Client: The target is a methyl-accepting chemotaxis protein from Bacillales, possibly just one domain of it: MSTELGNLVVSKSNENIQALNSLKEETKLISEVSKKIRYIASQTNLLALNAAIEAARAGENGKGFAVVADEVRKLANNSDEAIKDVSSYVGHITDEVTKVSDITENLQKLVESTQLRINKIMNEF

The starting minibinder is: SSKSRRRIVSIVRRIAKKELKKVRKRVKKAKNKEEVMKAYEGLQGIIKGYLYLQQSGVVFDPELKEEFYDDLEEIQKMIEERLEELKEEKKKKK

Consultant: All structures and binding effects here are computed predictions, not experimental measurements.

Client: Gain, loss or no change from mutating the binder's Tyr69 to Glu, Glu73 to Asp and Glu80 to Gln?

Consultant: A predicted loss. These positions lie in the binder's third helix. Tyr69 rests against target Ile103, Asn106 and Leu107 and hydrogen-bonds to the Ile103 backbone. Glu73 meets target Leu110, while Glu80 touches target Ile121 and forms a salt bridge with Arg117. The mutant cannot be placed reliably on the target. Putting a charge beside hydrophobic residues or giving up the salt bridge could each hurt, but the effects are inseparable here. The starting sequence remains the working design.

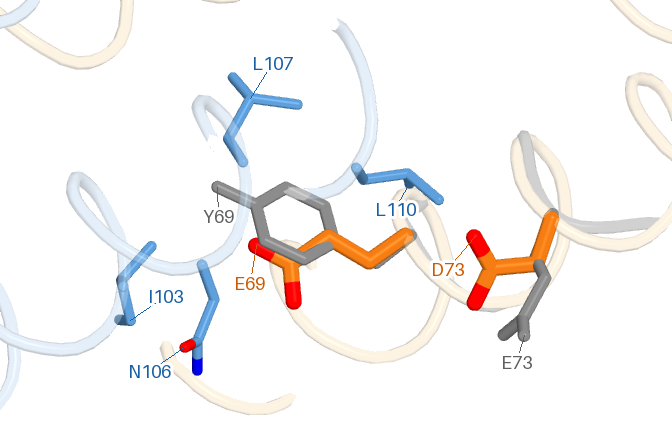
Tyr69 to Glu and Glu73 to Asp, overlaid on the starting pose near target Ile103, Asn106, Leu107 and Leu110, with old side chains gray, new ones orange and target residues blue. The close-ups each come from a single predicted structure, whose polar contacts are dashed; some don't hold up in repeat predictions, and the text doesn't count them.

Client: Tell me whether Lys90 to Tyr affects how the binder binds the target.

Consultant: It seems to: predicted binding improves. Lys90, late in the third helix, only grazes the target's terminal Phe125. Tyrosine settles against it, probably because a ring offers phenylalanine a better surface than a flexible, charged chain does. Binder Tyr40, Ile47 and Leu51 also gain contacts, with target Ser2, Val9 and Lys12 respectively. Tyr90 joins the working design.

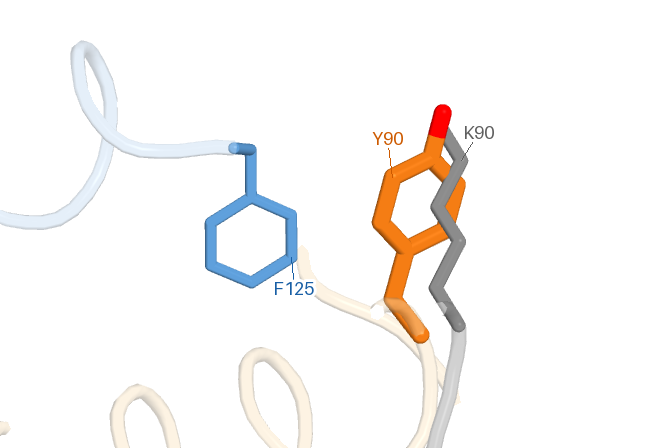
Lys90 to Tyr beside target Phe125.

Client: Comment on whether Tyr40 to Leu favours or disfavours binding.

Consultant: It strongly disfavours predicted binding. From the second helix, Tyr40 reaches both ends of the target chain, touching Ser2, Thr114 and Ile118 and hydrogen-bonding to Gln115. With leucine, no dependable binding arrangement emerges. The site appears to need more than hydrophobicity, perhaps the ring's reach, its hydroxyl or both. Tyr40 stays.

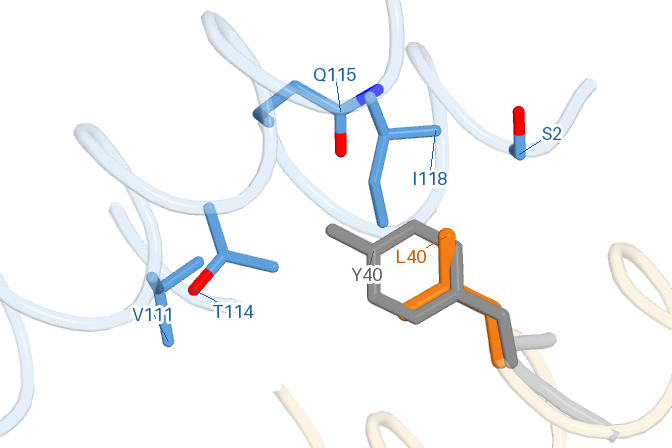
Tyr40 to Leu among target Ser2, Val111, Thr114, Gln115 and Ile118.

Client: Does Tyr90 to Phe compromise recognition of the target?

Consultant: No, predicted recognition is about the same. Phenylalanine makes lighter contact with target Phe125 than tyrosine does, at no evident cost, which suggests the hydroxyl is dispensable. The working design keeps Tyr90.

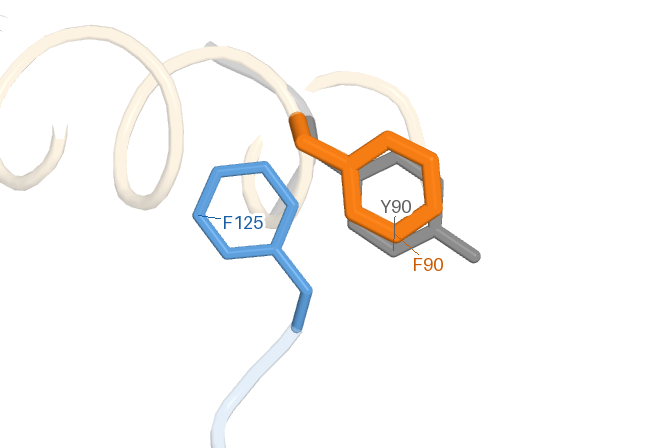
Tyr90 to Phe next to target Phe125.

Client: Would swapping the working design for the Lys65 to Ala mutant improve our hit?

Consultant: Yes, a large predicted improvement. Lys65, early in the third helix, touches target Ile103 and Thr104 and hydrogen-bonds to the latter. Alanine retains only the Ile103 contact, but binder Gln55 now meets target Lys12, and binder Phe68 meets target Leu107. Removing a long, charged side chain may let the helices fit together better, outweighing the lost hydrogen bond. Ala65 is carried forward.

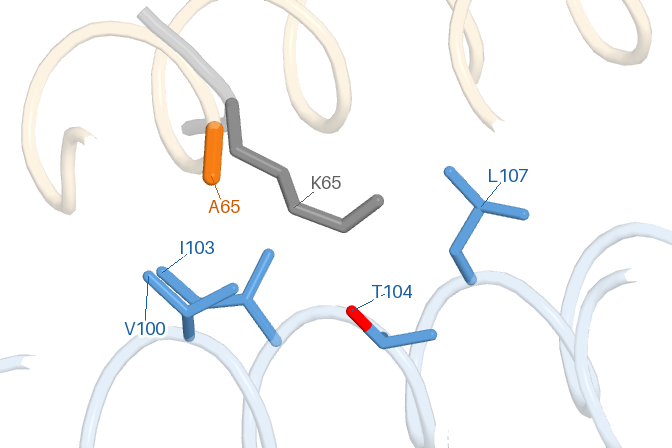
Lys65 to Ala near target Val100, Ile103, Thr104 and Leu107.

Client: Pick the right word for the Tyr52 to His mutant's binding: stronger or weaker?

Consultant: Neither; it is predicted to be about equal. Tyr52, in the second helix, lies along target Lys12, which the smaller histidine only brushes. Meanwhile, binder Gln55 gains a hydrogen bond to target Glu15. Either the changes offset each other or the tyrosine contact matters little. Tyr52 is retained.

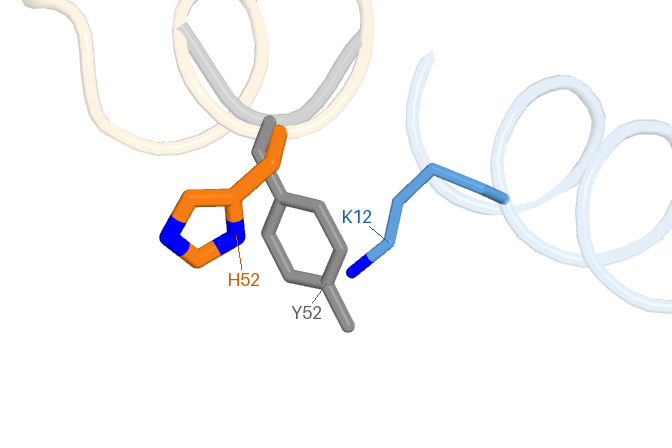
Tyr52 to His alongside target Lys12.

Client: Gain, loss or no change from Tyr69 to Gln?

Consultant: A loss, by prediction. In the working design, Tyr69 covers target Asn106, Leu107 and Leu110. Glutamine touches Ile103 and Asn106 but leaves both leucines, and binder Phe68 also loses Leu107. This hydrophobic patch seems to prefer a broad ring to a slim polar chain, consistent with the earlier mutant containing Glu69. Tyr69 stays.

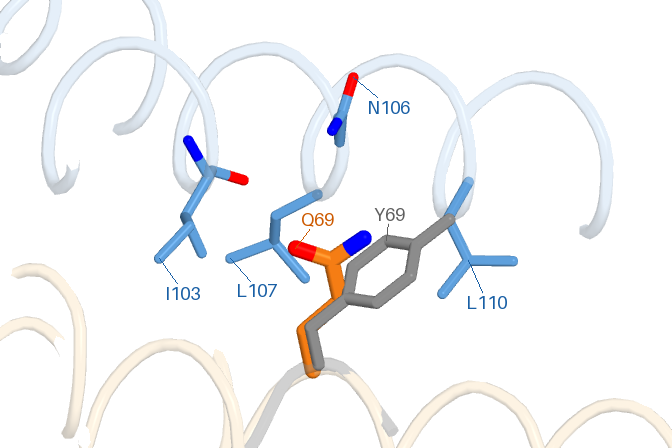
Tyr69 to Gln facing target Ile103, Asn106, Leu107 and Leu110.

Client: Tell me whether Glu73 to Gln affects binding.

Consultant: It doesn't appear to in the predictions. Both side chains lean on target Leu110. They are nearly the same shape, and leucine offers no partner for a charge, so the charge probably contributes little. Glu73 remains.

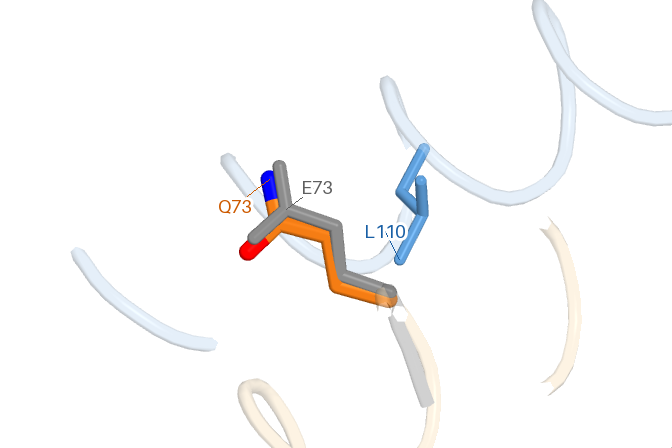
Glu73 to Gln against target Leu110.

Client: Does Val27 to Ile favour or disfavour binding?

Consultant: It is predicted to do neither. Position 27 is in the first helix, and neither residue makes lasting contact with the target. Binder Phe68 loses its contact with target Leu107, without apparent cost. The working design is unchanged.

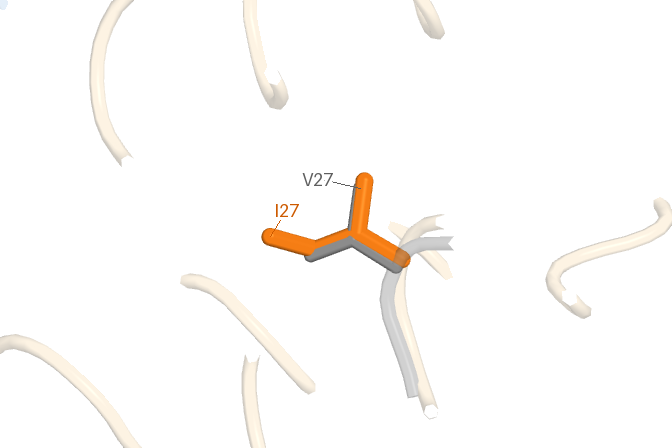
Val27 to Ile, with no target residue close enough to show.

Client: Do Lys48 to Leu, Glu66 to Gln and Gln76 to Phe together compromise recognition?

Consultant: No, predicted recognition improves. In the second helix, Lys48 only skims target Leu5, Leu8 and Val9, whereas leucine nestles against Leu8, Val9 and Lys12. In the third, Phe76 gives up glutamine's hydrogen bond to target Thr114 but spreads across Leu110, Val111 and Thr114. Position 66 hardly reaches target Ile103 either way. Binder Gln55 gains a hydrogen bond to target Glu15, while binder Phe68 and Leu72 lose hold of target Leu107.

Better hydrophobic coverage is a plausible explanation, but no single mutation can take the credit. All three enter the working design.

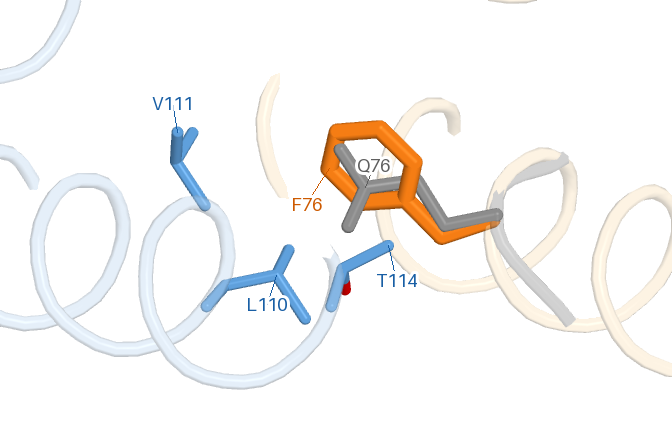
Gln76 to Phe over target Leu110, Val111 and Thr114.

Client: Would a mutant with Glu41 to Lys, Gln44 to Leu and Phe60 to Leu improve our hit?

Consultant: No, it's a lateral change in predicted binding. Glu41 and Gln44, in the second helix, both hydrogen-bond to the backbone of target Ser2. Those bonds disappear: Lys41 only grazes target Met1 and Leu5, while Leu44 lies against Leu5, Gly6 and Val9. In the binder's loop, Leu60 keeps target Leu20 and Val100 but loses phenylalanine's contacts with Glu96 and Val97. Binder Leu48 also loses target Leu8, and binder Ile79 loses target Ile118. Leu44's hydrophobic contacts may compensate. None of these mutations is kept.

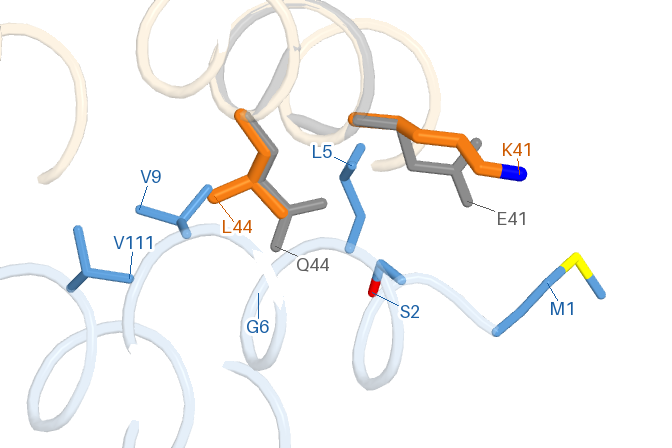
Gln44 to Leu and Glu41 to Lys near target Met1, Ser2, Leu5, Gly6 and Val9.

Client: Stronger or weaker with Glu41 to Ala, Leu72 to Phe and Ile79 to Leu?

Consultant: Neither; the prediction is about level. Ala41 loses the hydrogen bond to target Ser2 and retains just a glancing contact with Leu5. In the third helix, Phe72 reaches target Leu107 more fully than leucine does, while Leu79 lets go of target Ile118. Binder Leu83 gains target Ile121, and binder Arg5 loses its salt bridge to target Glu96. Gains and losses may cancel, and the working design stands.

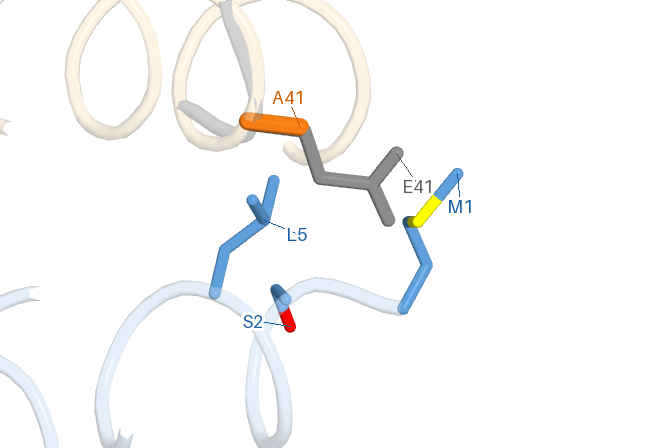
Glu41 to Ala near target Met1, Ser2 and Leu5.

Client: Gain, loss or no change from Lys28 to Arg, Gln44 to Leu and Phe60 to Leu?

Consultant: No real change is predicted. Position 28, in the first helix, has no persistent target contact with either residue. Leu44 again trades the bond to target Ser2 for contacts with Gly6 and Val9, Leu60 again covers less than phenylalanine, and binder Ile79 loses target Ile118. The leucine pair thus seems tolerated with either glutamate or lysine at 41. Nothing is carried forward.

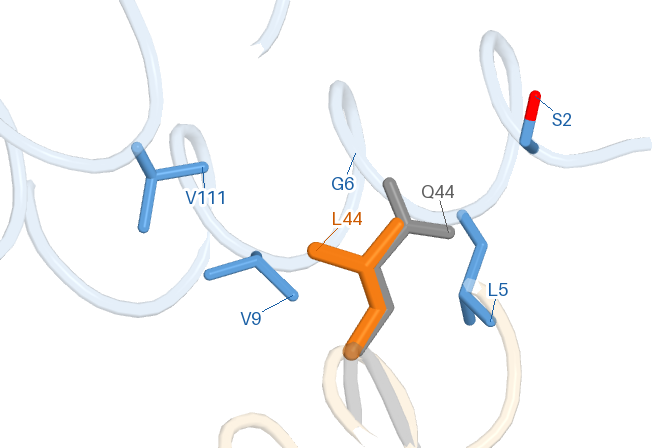
Gln44 to Leu among target Ser2, Leu5, Gly6, Val9 and Val111.

Client: Tell me whether Lys94 to Gln affects binding.

Consultant: Apparently not; predicted binding holds steady. This is the binder's last residue, and neither side chain engages the target consistently. The salt bridge from binder Arg5 to target Glu96 disappears, which local contacts don't explain. Lys94 stays.

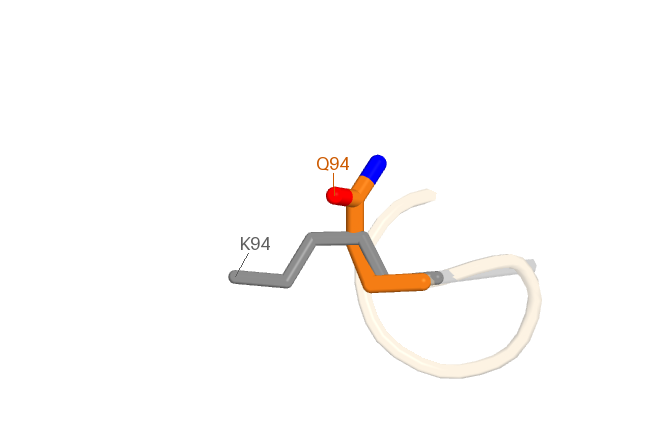
Lys94 to Gln, with no target residue near enough to draw.

Client: Comment on whether Leu72 to Ile, Phe76 to Ser and Lys91 to His favour or disfavour binding.

Consultant: Together they do neither, according to the predictions. Ser76 keeps target Thr114 but gives up Leu110 and Val111. Ile72 makes fuller contact with target Leu107 and Leu110. Near the third helix's end, Lys91 only brushes target Glu124, whereas histidine hydrogen-bonds to its backbone and touches Phe125. Binder Tyr40 also gains target Thr114 and a hydrogen bond to Gln115. So the ring at 76 looks dispensable, at least with these accompanying changes. The working design stays as it is.

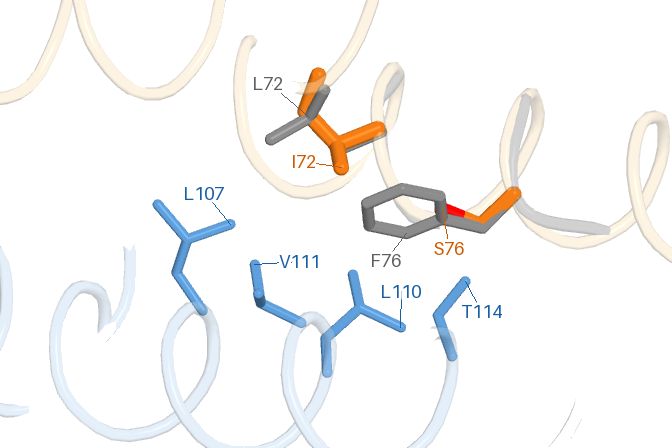
Phe76 to Ser and Leu72 to Ile facing target Leu107, Leu110, Val111 and Thr114.

Client: Do Ile47 to Val, Leu72 to Asn and Leu83 to Tyr compromise recognition?

Consultant: Yes, predicted recognition suffers. Val47, in the second helix, keeps target Val9 and adds Leu107 and Val111, while Asn72 only skims target Leu110. In the third helix, Tyr83 leaves leucine's partners, target Ile118 and Met122, for Ile121, Glu124 and Phe125, hydrogen-bonding to Glu124. Binder Lys33 shifts from target Met122 to Ile121 and the Glu124 backbone, and binder Tyr40 and Glu41 lose target Ser2 and Met1 respectively.

Despite the new contacts, a bulky Tyr83 may displace the interface, or a polar Asn72 may suit the nearby leucines poorly. The cause isn't isolated, and none of the three is kept.

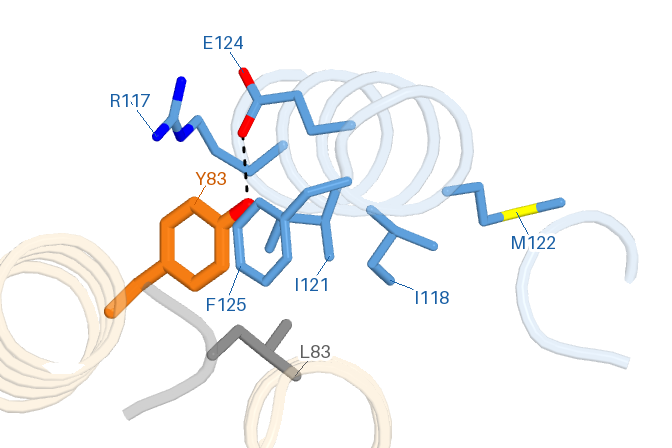
Leu83 to Tyr among target Arg117, Ile118, Ile121, Met122, Glu124 and Phe125.

Client: Which design comes out best overall?

Consultant: The working design carrying Lys48 to Leu, Lys65 to Ala, Glu66 to Gln, Gln76 to Phe and Lys90 to Tyr. It is predicted to bind far better than the start, with a confidently modelled interface. Its sequence is: SSKSRRRIVSIVRRIAKKELKKVRKRVKKAKNKEEVMKAYEGLQGIILGYLYLQQSGVVFDPELAQEFYDDLEEIFKMIEERLEELKEEYKKKK

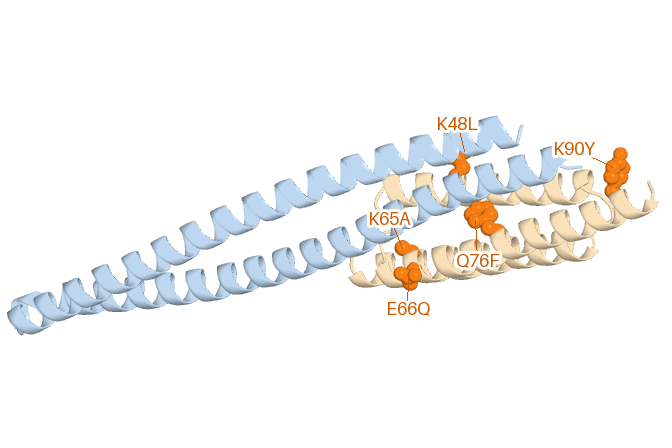
The whole final complex, with the target pale blue, the binder pale orange and side chains that differ from the start as orange spheres.

Client: What does this target want from a binder?

Consultant: The predictions favour the binder's second and third helices covering the target's largely hydrophobic helical surfaces. The clearest preferences are tyrosine at binder position 40, reaching target Ser2 and Ile118; tyrosine at 69, over Leu107 and Leu110; a small alanine at 65, beside Ile103; and an aromatic ring at 90, near Phe125.

Leu48 against target Leu8 and Val9, and Phe76 over Leu110 and Val111, have support only as part of a group, and serine can stand in at 76 alongside other changes. Binder Met37 and Leu83 cover target Ile118 and Met122, and binder Glu80 and Lys87 pair with target Arg117 and Glu124, though their individual worth is untested. Positions 41, 44, 52, 60 and 73 tolerate some variation, and hydrophobic residues appear acceptable at 72.

The predictions argue against leucine at 40, glutamine at 69, lysine at 65 or 90, and the combination of Val47, Asn72 and Tyr83. They favour side chains that fit the surface, even at the price of a hydrogen bond.